Fitting a minibinder to an archaeal KEOPS subunit

The binder covers a strand and a neighbouring helix on its target, a KEOPS complex subunit from an unclassified Candidatus Bathyarchaeota. The strand offers backbone hydrogen bonds, while the helix presents both hydrophobic and polar side chains.

Target sequence: MSRSSTPSETSITIEYGSPEAAQSILRAIAPDNAGTPEGTNIEAHVDRGTLRISVRSNRGLGSLVSTLDDLLSCIQAAEAALKQL

Starting 93-residue binder: RRRRRRRSSSSSWVRFAIPLKDGRTITIDVDIDKEADDDFYTFEVDAPRNGKPMSFSVRFRKNFDADAIFALIARMNNVAAKLILYAVLAALQ

This is the structural model for those sequences.
């Protein structure tokens, strides 16, 4: 039934409609910039005009909550900066 | 491959209308795929953001401490993330 070190996962998909915009956001939030806590793995890539981010945690949903808070704030800041172009 | 792909024509399974303090109401659509896995809930959420709609997929194990998670969500700073996670948890109720 449940796993002894069961991971939690979150996928975020944002359609920017432009590969350039999606790639710019990806660079701004690169895994190093996401501030990864122990036990959490963040993977991100661009698929055409879509940014896809996977967050995996071996600590459960609570760890994902704080990571998502931080990650979405970083994404919004990057989007605001891109808008200034 | 029991997971359904996002459908082109219909709204998601559950819709939440959330009033904001500035008088706006935003709509968060939550698409629950209860058949995705025996051990995990999987949600797909569509949320509006400054003209850039976001799809959000959350997968977490069914055996979680809801009270602790609600307390963590209450402490979140990002309003959009908070509303999305509240909508996901509300869809389980």
């Amino acid at each position: 039934m449940s796993r002894s070190s069961t991971p939690s996962e979150t996928s975020i998909t944002i359609e920017y409609g432009s590969p350039e915009a999606a790639q710019s956001i990806l660079r701004a939030i690169a895994p190093d910039n996401a501030g990864t806590p122990e036990g959490t793995n963040i993977e991100a890539h661009v698929d055409r005009g879509t940014l896809r981010i996977s967050v995996r945690s071996n600590r459960g949903l609570g760890s994902l909550v704080s990571t998502l808070d931080d990650l979405l704030s970083c994404i919004q800041a990057a989007e605001a900066a891109l808008k200034q172009l | 491959r029991r997971r359904r792909r996002r459908r082109s024509s219909s709204s998601s399974w559950v819709r939440f209308a959330i009033p904001l303090k500035d008088g706006r109401t935003i709509t968060i659509d939550v698409d629950i795929d209860k058949e995705a896995d025996d051990d995990f809930y999987t949600f797909e959420v569509d949320a509006p953001r400054n003209g850039k709609p976001m799809s959000f997929s959350v997968r977490f194990r069914k055996n979680f401490d809801a009270d602790a998670i609600f307390a963590l969500i209450a402490r979140m700073n990002n309003v959009a993330a908070k509303l999305i996670l509240y909508a996901v948890l509300a869809a389980l109720q």

All structures and effects here come from computational prediction of the interface, and none is measured. Each candidate is made from, and compared with, the best design so far, called the incumbent. Swapped residues are always the binder's, and the residues they contact are the target's.

1. How do Ser55 to Glu and Leu72 to Tyr change binding? Ser55, in the binder's fourth strand, pairs its backbone with Thr13; Leu72, in its first helix, rests on Gly62. Result: They erode predicted binding, and the candidate cannot be placed reliably. Tyrosine may crowd the target helix, though either swap could be responsible.

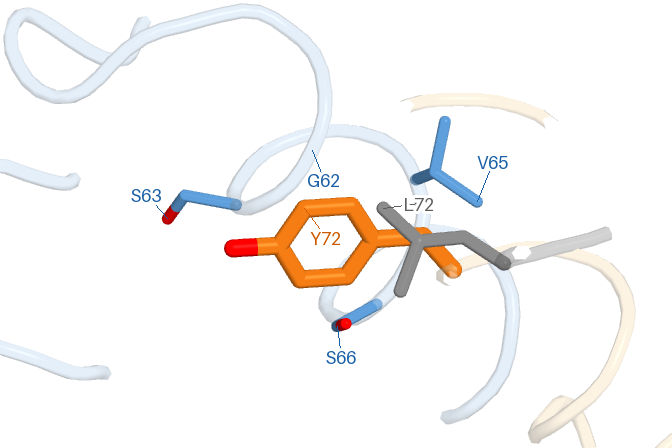
Leu72 to Tyr near target Gly62, Ser63, Val65 and Ser66, with the old side chain gray, the new one orange and target residues blue. Only one of the repeated predictions is pictured each time, with dashes for its possible hydrogen bonds; a bond that most other predictions lack is treated as absent in the text.

2. What is the expected outcome of Ile73 to Val? This first-helix residue lies against Val65. Result: Binding is likely impaired, with no dependable placement. The position seems sensitive to side-chain shape, since only a methyl group is removed.

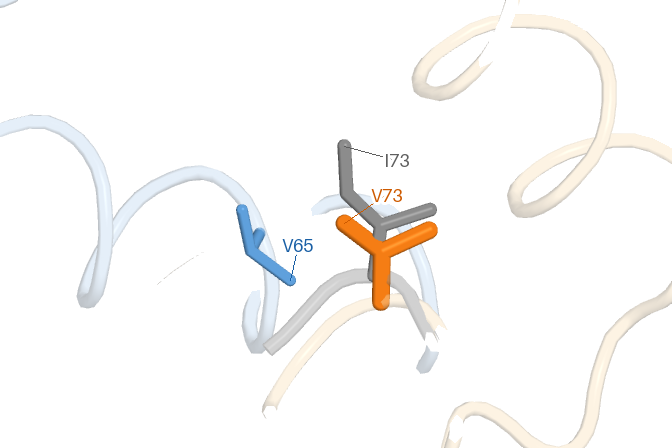
Ile73 to Val beside target Val65.

3. Would Ser57 to Thr with Ala80 to Asp be an upgrade? Ser57 pairs its backbone with Ser11; Ala80, in the second helix, grazes Gln76. Result: Yes, a predicted upgrade, and the new incumbent. Thr57 keeps the pairing, and Asp80 hydrogen-bonds to Gln76. Threonine suits strands and a carboxylate complements an amide, so either may help.

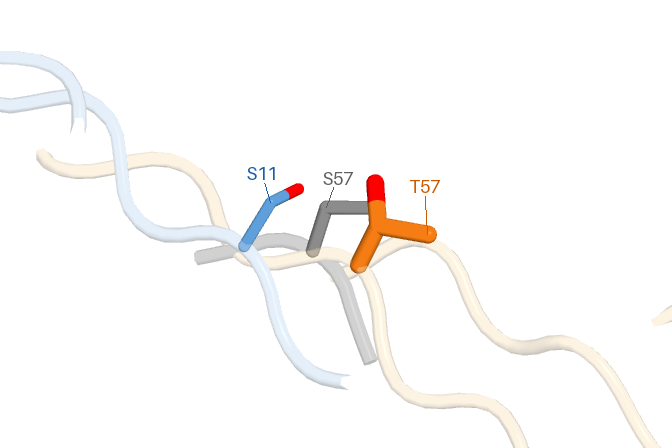
Ser57 to Thr beside target Ser11.

4. Would you expect Lys52 to Leu to destabilise the complex? This loop lysine only brushes Glu15 and Tyr16. Result: No, the complex is likely stabilised by a large margin, and the swap is kept. Leu52 settles against Ile14 and Tyr16, although binder Met54 leaves Ile12. Covering these hydrophobic side chains probably explains the gain.

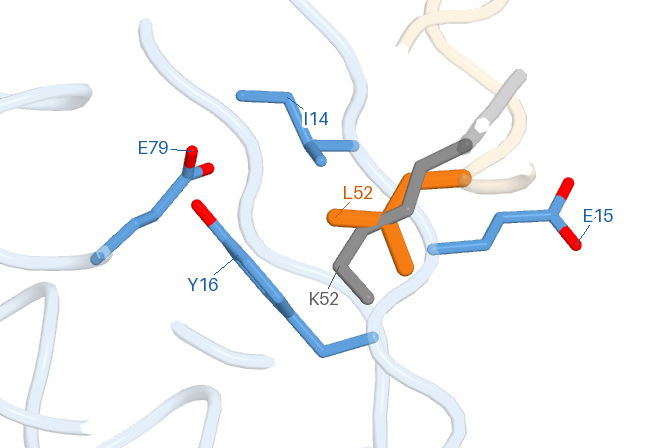
Lys52 to Leu among target Ile14, Glu15, Tyr16 and Glu79.

5. What do Phe56 to Arg and Leu72 to Phe do to binding? Phe56, in the fourth strand, sits on Ile12, and Leu72 on Gly62. Result: They sharply erode predicted binding, leaving no trustworthy arrangement. Arginine may bring charge into a hydrophobic site, and a ring at 72 may again be too bulky.

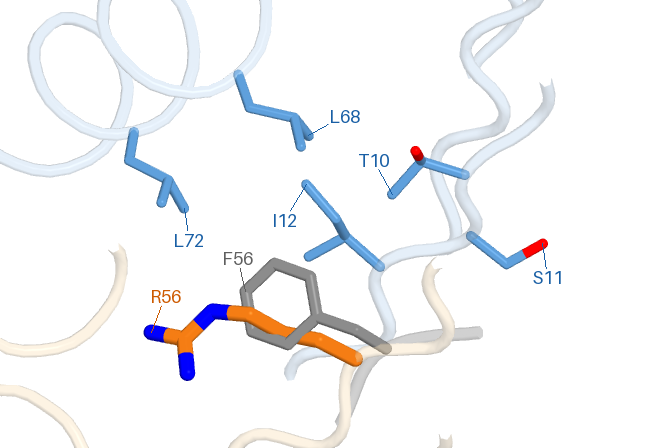
Phe56 to Arg near target Thr10, Ile12, Leu68 and Leu72.

6. How should Phe56 to Tyr with Arg59 to Ala compare with the incumbent? Phe56 contacts Ile12; Arg59, further along the strand, lies against Glu9 and pairs with its backbone. Result: Binding is likely much impaired, and the placement is uncertain. Burying a hydroxyl could be costly, as could losing arginine beside an acidic residue.

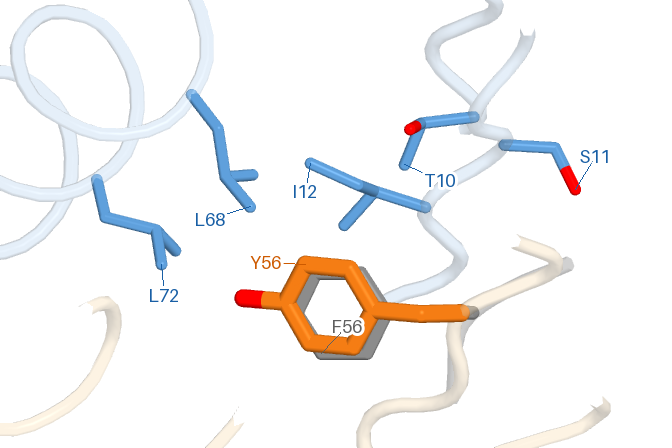
Phe56 to Tyr near target Thr10, Ile12, Leu68 and Leu72.

7. Suppose Met76, a loop residue spanning Val65 and Asp69, goes to Ala: is that an upgrade? Result: No, a large predicted downgrade. Ala76 scarcely reaches Asp69, and binder Ile73 also leaves Val65. New contacts elsewhere do not compensate, suggesting that methionine's reach matters.

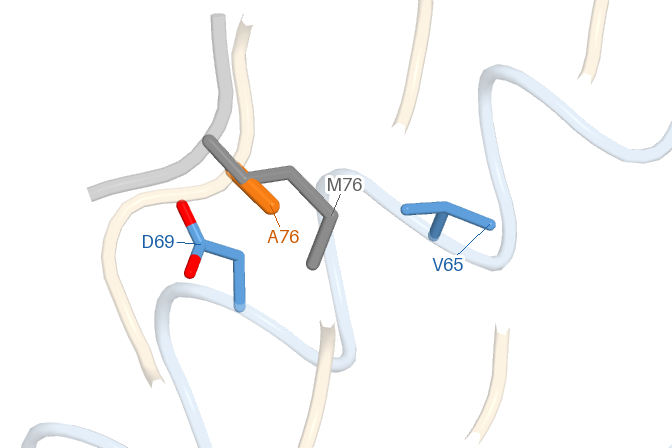
Met76 to Ala beside target Val65 and Asp69.

8. Would Val58 to Ala with Ala81 to Leu destabilise the complex? Val58, in the fourth strand, skims Glu9 and Thr10; Ala81, in the second helix, meets target Leu72. Result: Yes, it is likely much destabilised. Ala58 contacts Thr10, and Leu81 reaches Leu68, Asp69 and Leu72, but binder Asn78 loses its bond to Ser73, and Ile73 slips off Val65. Leucine may wedge the helices apart, although its effect is not isolated.

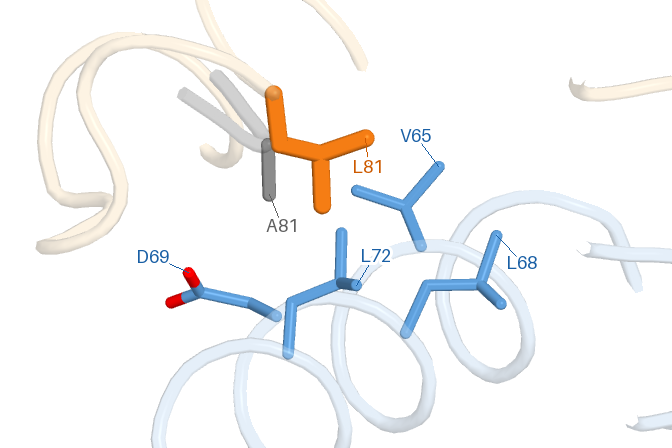
Ala81 to Leu among target Val65, Leu68, Asp69 and Leu72.

9. How is binding changed by Met54 to Leu and Ile73 to Leu? Met54, in the fourth strand, touches Ile14, and Ile73 touches Val65. Result: Predicted binding erodes badly, with no reliable docking. Both swaps stay hydrophobic, so altered shape at either site is the likelier cause.

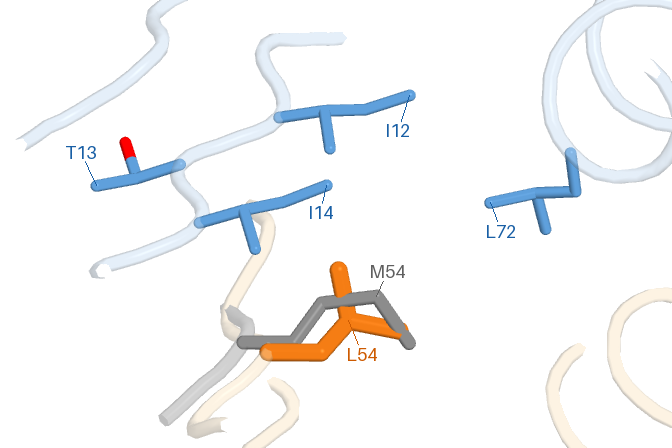
Met54 to Leu near target Ile12, Thr13, Ile14 and Leu72.

10. What outcome is expected from Phe64 to Tyr with Ile73 to Glu? The loop residue Phe64 covers Leu61, and Ile73 meets Val65. Result: Binding is likely much impaired. Tyr64 only grazes Leu61, Glu73 finds no lasting partner, and binder Ala81 and Leu85 leave target Leu72 and Leu68, respectively. Added polarity probably suits this hydrophobic face poorly.

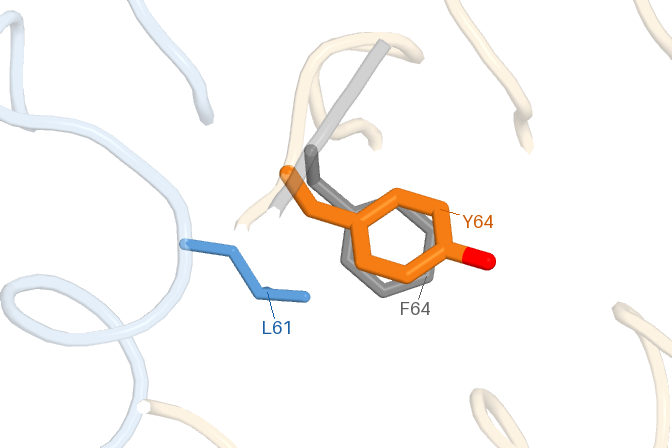
Phe64 to Tyr beside target Leu61.

11. Would swapping Met54 to Arg and Phe60 to Met be an upgrade? Met54 rests on Ile14; Phe60, in the same strand, touches Ser8 and Leu61. Result: Yes, a predicted upgrade, and both swaps carry forward. Arg54 still contacts Ile14, presumably through its aliphatic stem, and Met60 keeps Leu61. Binder Thr57 gains a hydrogen bond to Ser11, while binder Leu72 and Ile73 leave Gly62 and Val65. Flexible side chains may let the strand seat better, but neither swap can be credited alone.

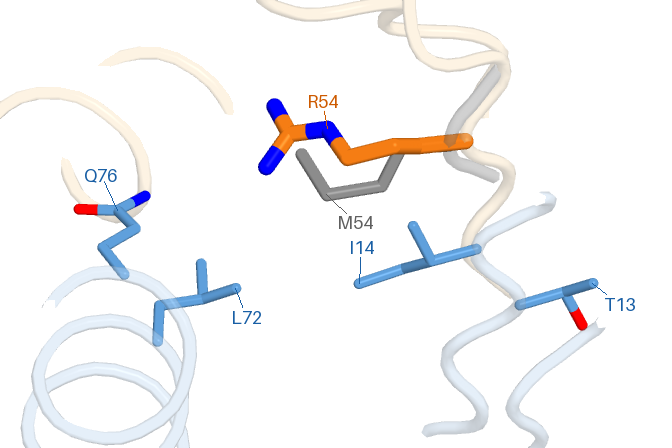
Met54 to Arg near target Thr13, Ile14, Leu72 and Gln76.

12. Would you expect Leu52 to Ile with Arg54 to Leu to destabilise the complex? Leu52 covers Ile14 and Tyr16, and Arg54 touches Ile14. Result: Yes, likely by a wide margin. Leu54 holds Ile14, but Ile52 retains only Tyr16. Binder Arg49 leaves Gln76, and Thr57 loses its added bond to Ser11. Different branching at either position may spoil the fit.

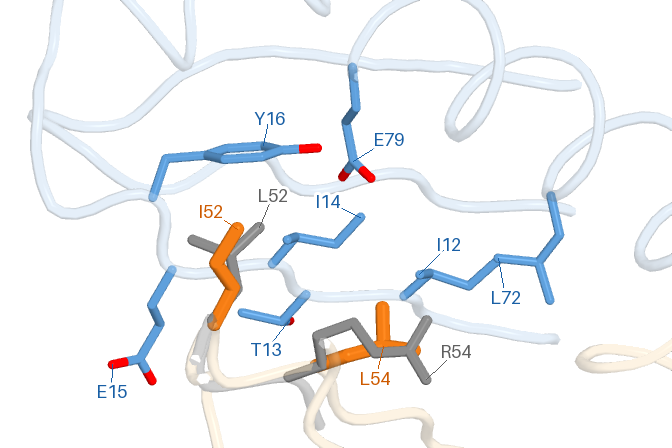
Leu52 to Ile and Arg54 to Leu near target Ile12, Ile14, Tyr16 and Glu79.

13. How do Thr57 to Asp and Met76 to Ile affect binding? Thr57 bonds to Ser11 through backbone and side chain; Met76 spans Val65 and Asp69. Result: They greatly erode predicted binding. Asp57 keeps only the backbone pairing. Ile76 retains methionine's partners, but binder Ala81 and Leu85 leave target Leu72 and Leu68. Aspartate is a poor strand former, and the shorter isoleucine may shift the helix packing.

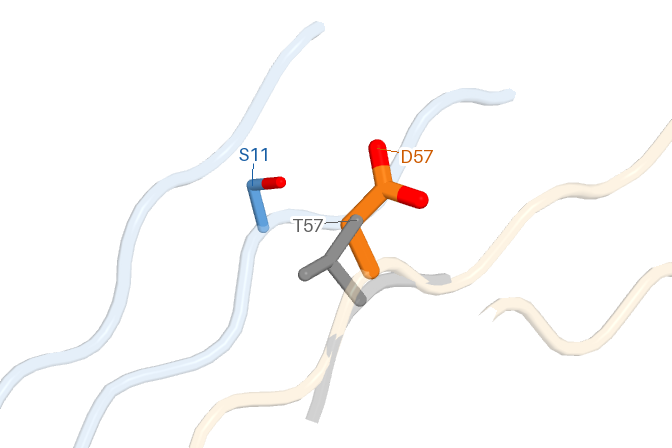
Thr57 to Asp beside target Ser11.

14. What is the expected effect of Phe40 to Tyr? This third-strand residue leans on Thr6. Result: Binding is likely comparable, and the incumbent stays. Tyr40 lightly touches Thr6 and Pro7, so this peripheral site seems to tolerate a hydroxyl.

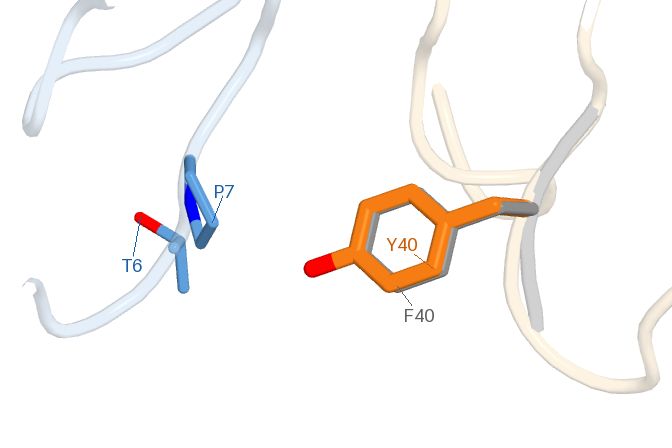
Phe40 to Tyr beside target Thr6 and Pro7.

15. Is Arg54 to Trp with Asn78 to Val an upgrade? Arg54 meets Ile14. The loop residue Asn78 bonds to Asp69 through its backbone, touches target Leu72, and hydrogen-bonds to Ser73 and Gln76. Result: No, a large predicted downgrade, without a credible placement. Valine cannot make asparagine's side-chain bonds, and tryptophan's bulk may also contribute.

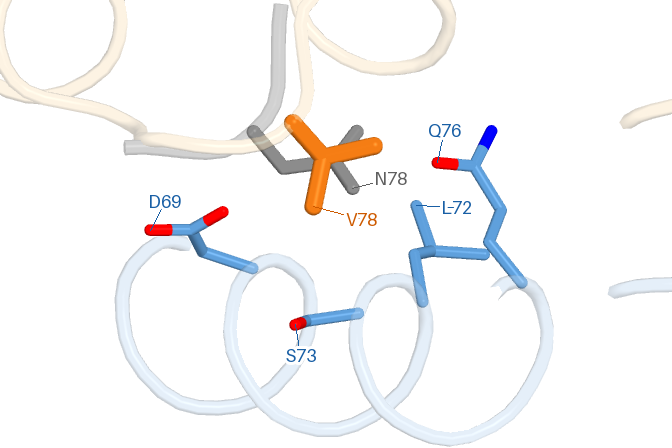
Asn78 to Val among target Asp69, Leu72, Ser73 and Gln76.

16. Would Phe40 to Tyr with Val58 to Leu destabilise the complex? Phe40 contacts Thr6, and Val58 skims Glu9 and Thr10. Result: No, stability likely stays the same, and neither swap is kept. Tyr40 brushes Thr6 and Pro7, and Leu58 remains marginal to Glu9 and Thr10, which probably explains the indifference.

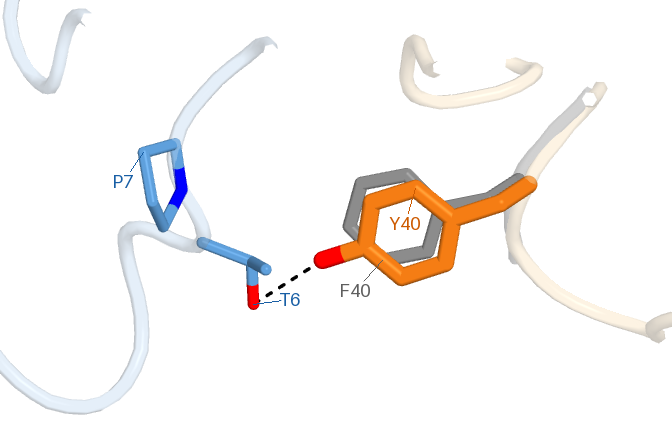
Phe40 to Tyr near target Thr6 and Pro7.

17. How does Asn77 to Thr change binding? This loop residue hydrogen-bonds to Asp69 through its backbone. Result: It severely erodes predicted binding, and the placement becomes unreliable. A backbone contact alone does not explain this; asparagine may permit a turn that beta-branched threonine resists.

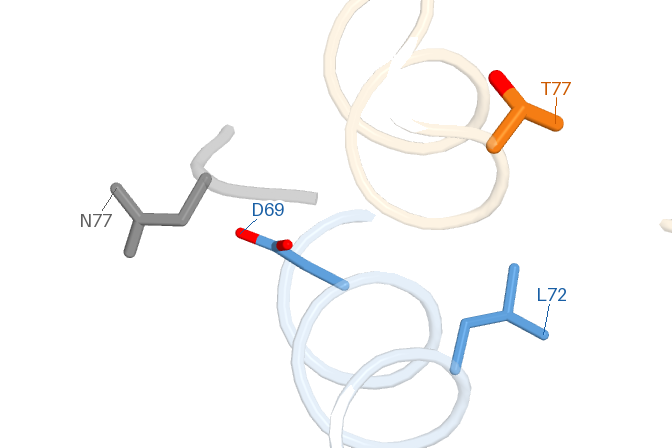
Asn77 to Thr, laid onto the incumbent's pose, near target Asp69 and Leu72.

The best design is candidate 11, carrying Leu52, Arg54, Thr57, Met60 and Asp80. It is predicted to bind far better than the start, with a confidently modelled interface.

Final sequence: RRRRRRRSSSSSWVRFAIPLKDGRTITIDVDIDKEADDDFYTFEVDAPRNGLPRSFTVRMRKNFDADAIFALIARMNNVDAKLILYAVLAALQ

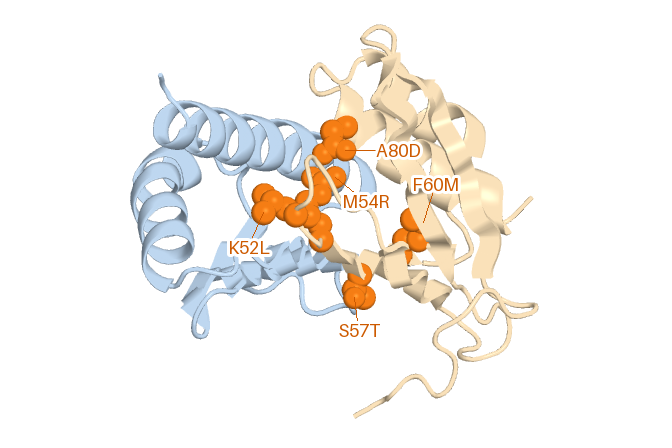
The final complex, with the target pale blue, the binder pale orange and side chains that differ from the start as orange spheres.

Along the target strand, the predictions favor backbone pairing from binder positions 53, 55, 57 and 59 to Glu15, Thr13, Ser11 and Glu9. They favor leucine at 52 over Ile14 and Tyr16, a long flexible side chain at 54, phenylalanine at 56 against Ile12, and threonine at 57.

On the target helix, they favor hydrophobic cover of Leu61, Val65, Leu68 and Leu72, supplied by binder Met60, Phe64, Ile69, Met76, a small Ala81 and Leu85. Its polar residues Asp69, Ser73, Gln76 and Glu79 are met by binder Asn77, Asn78, Asp80 and Arg49.

Single swaps argue against shortening binder Ile73 or Met76, or putting threonine at 77. Paired swaps warn, less decisively, against polarity at binder positions 56, 64 and 73, bulk at 72 and 81, and losing Asn78. Positions 40 and 58 accept tyrosine and leucine, respectively, without predicted gain.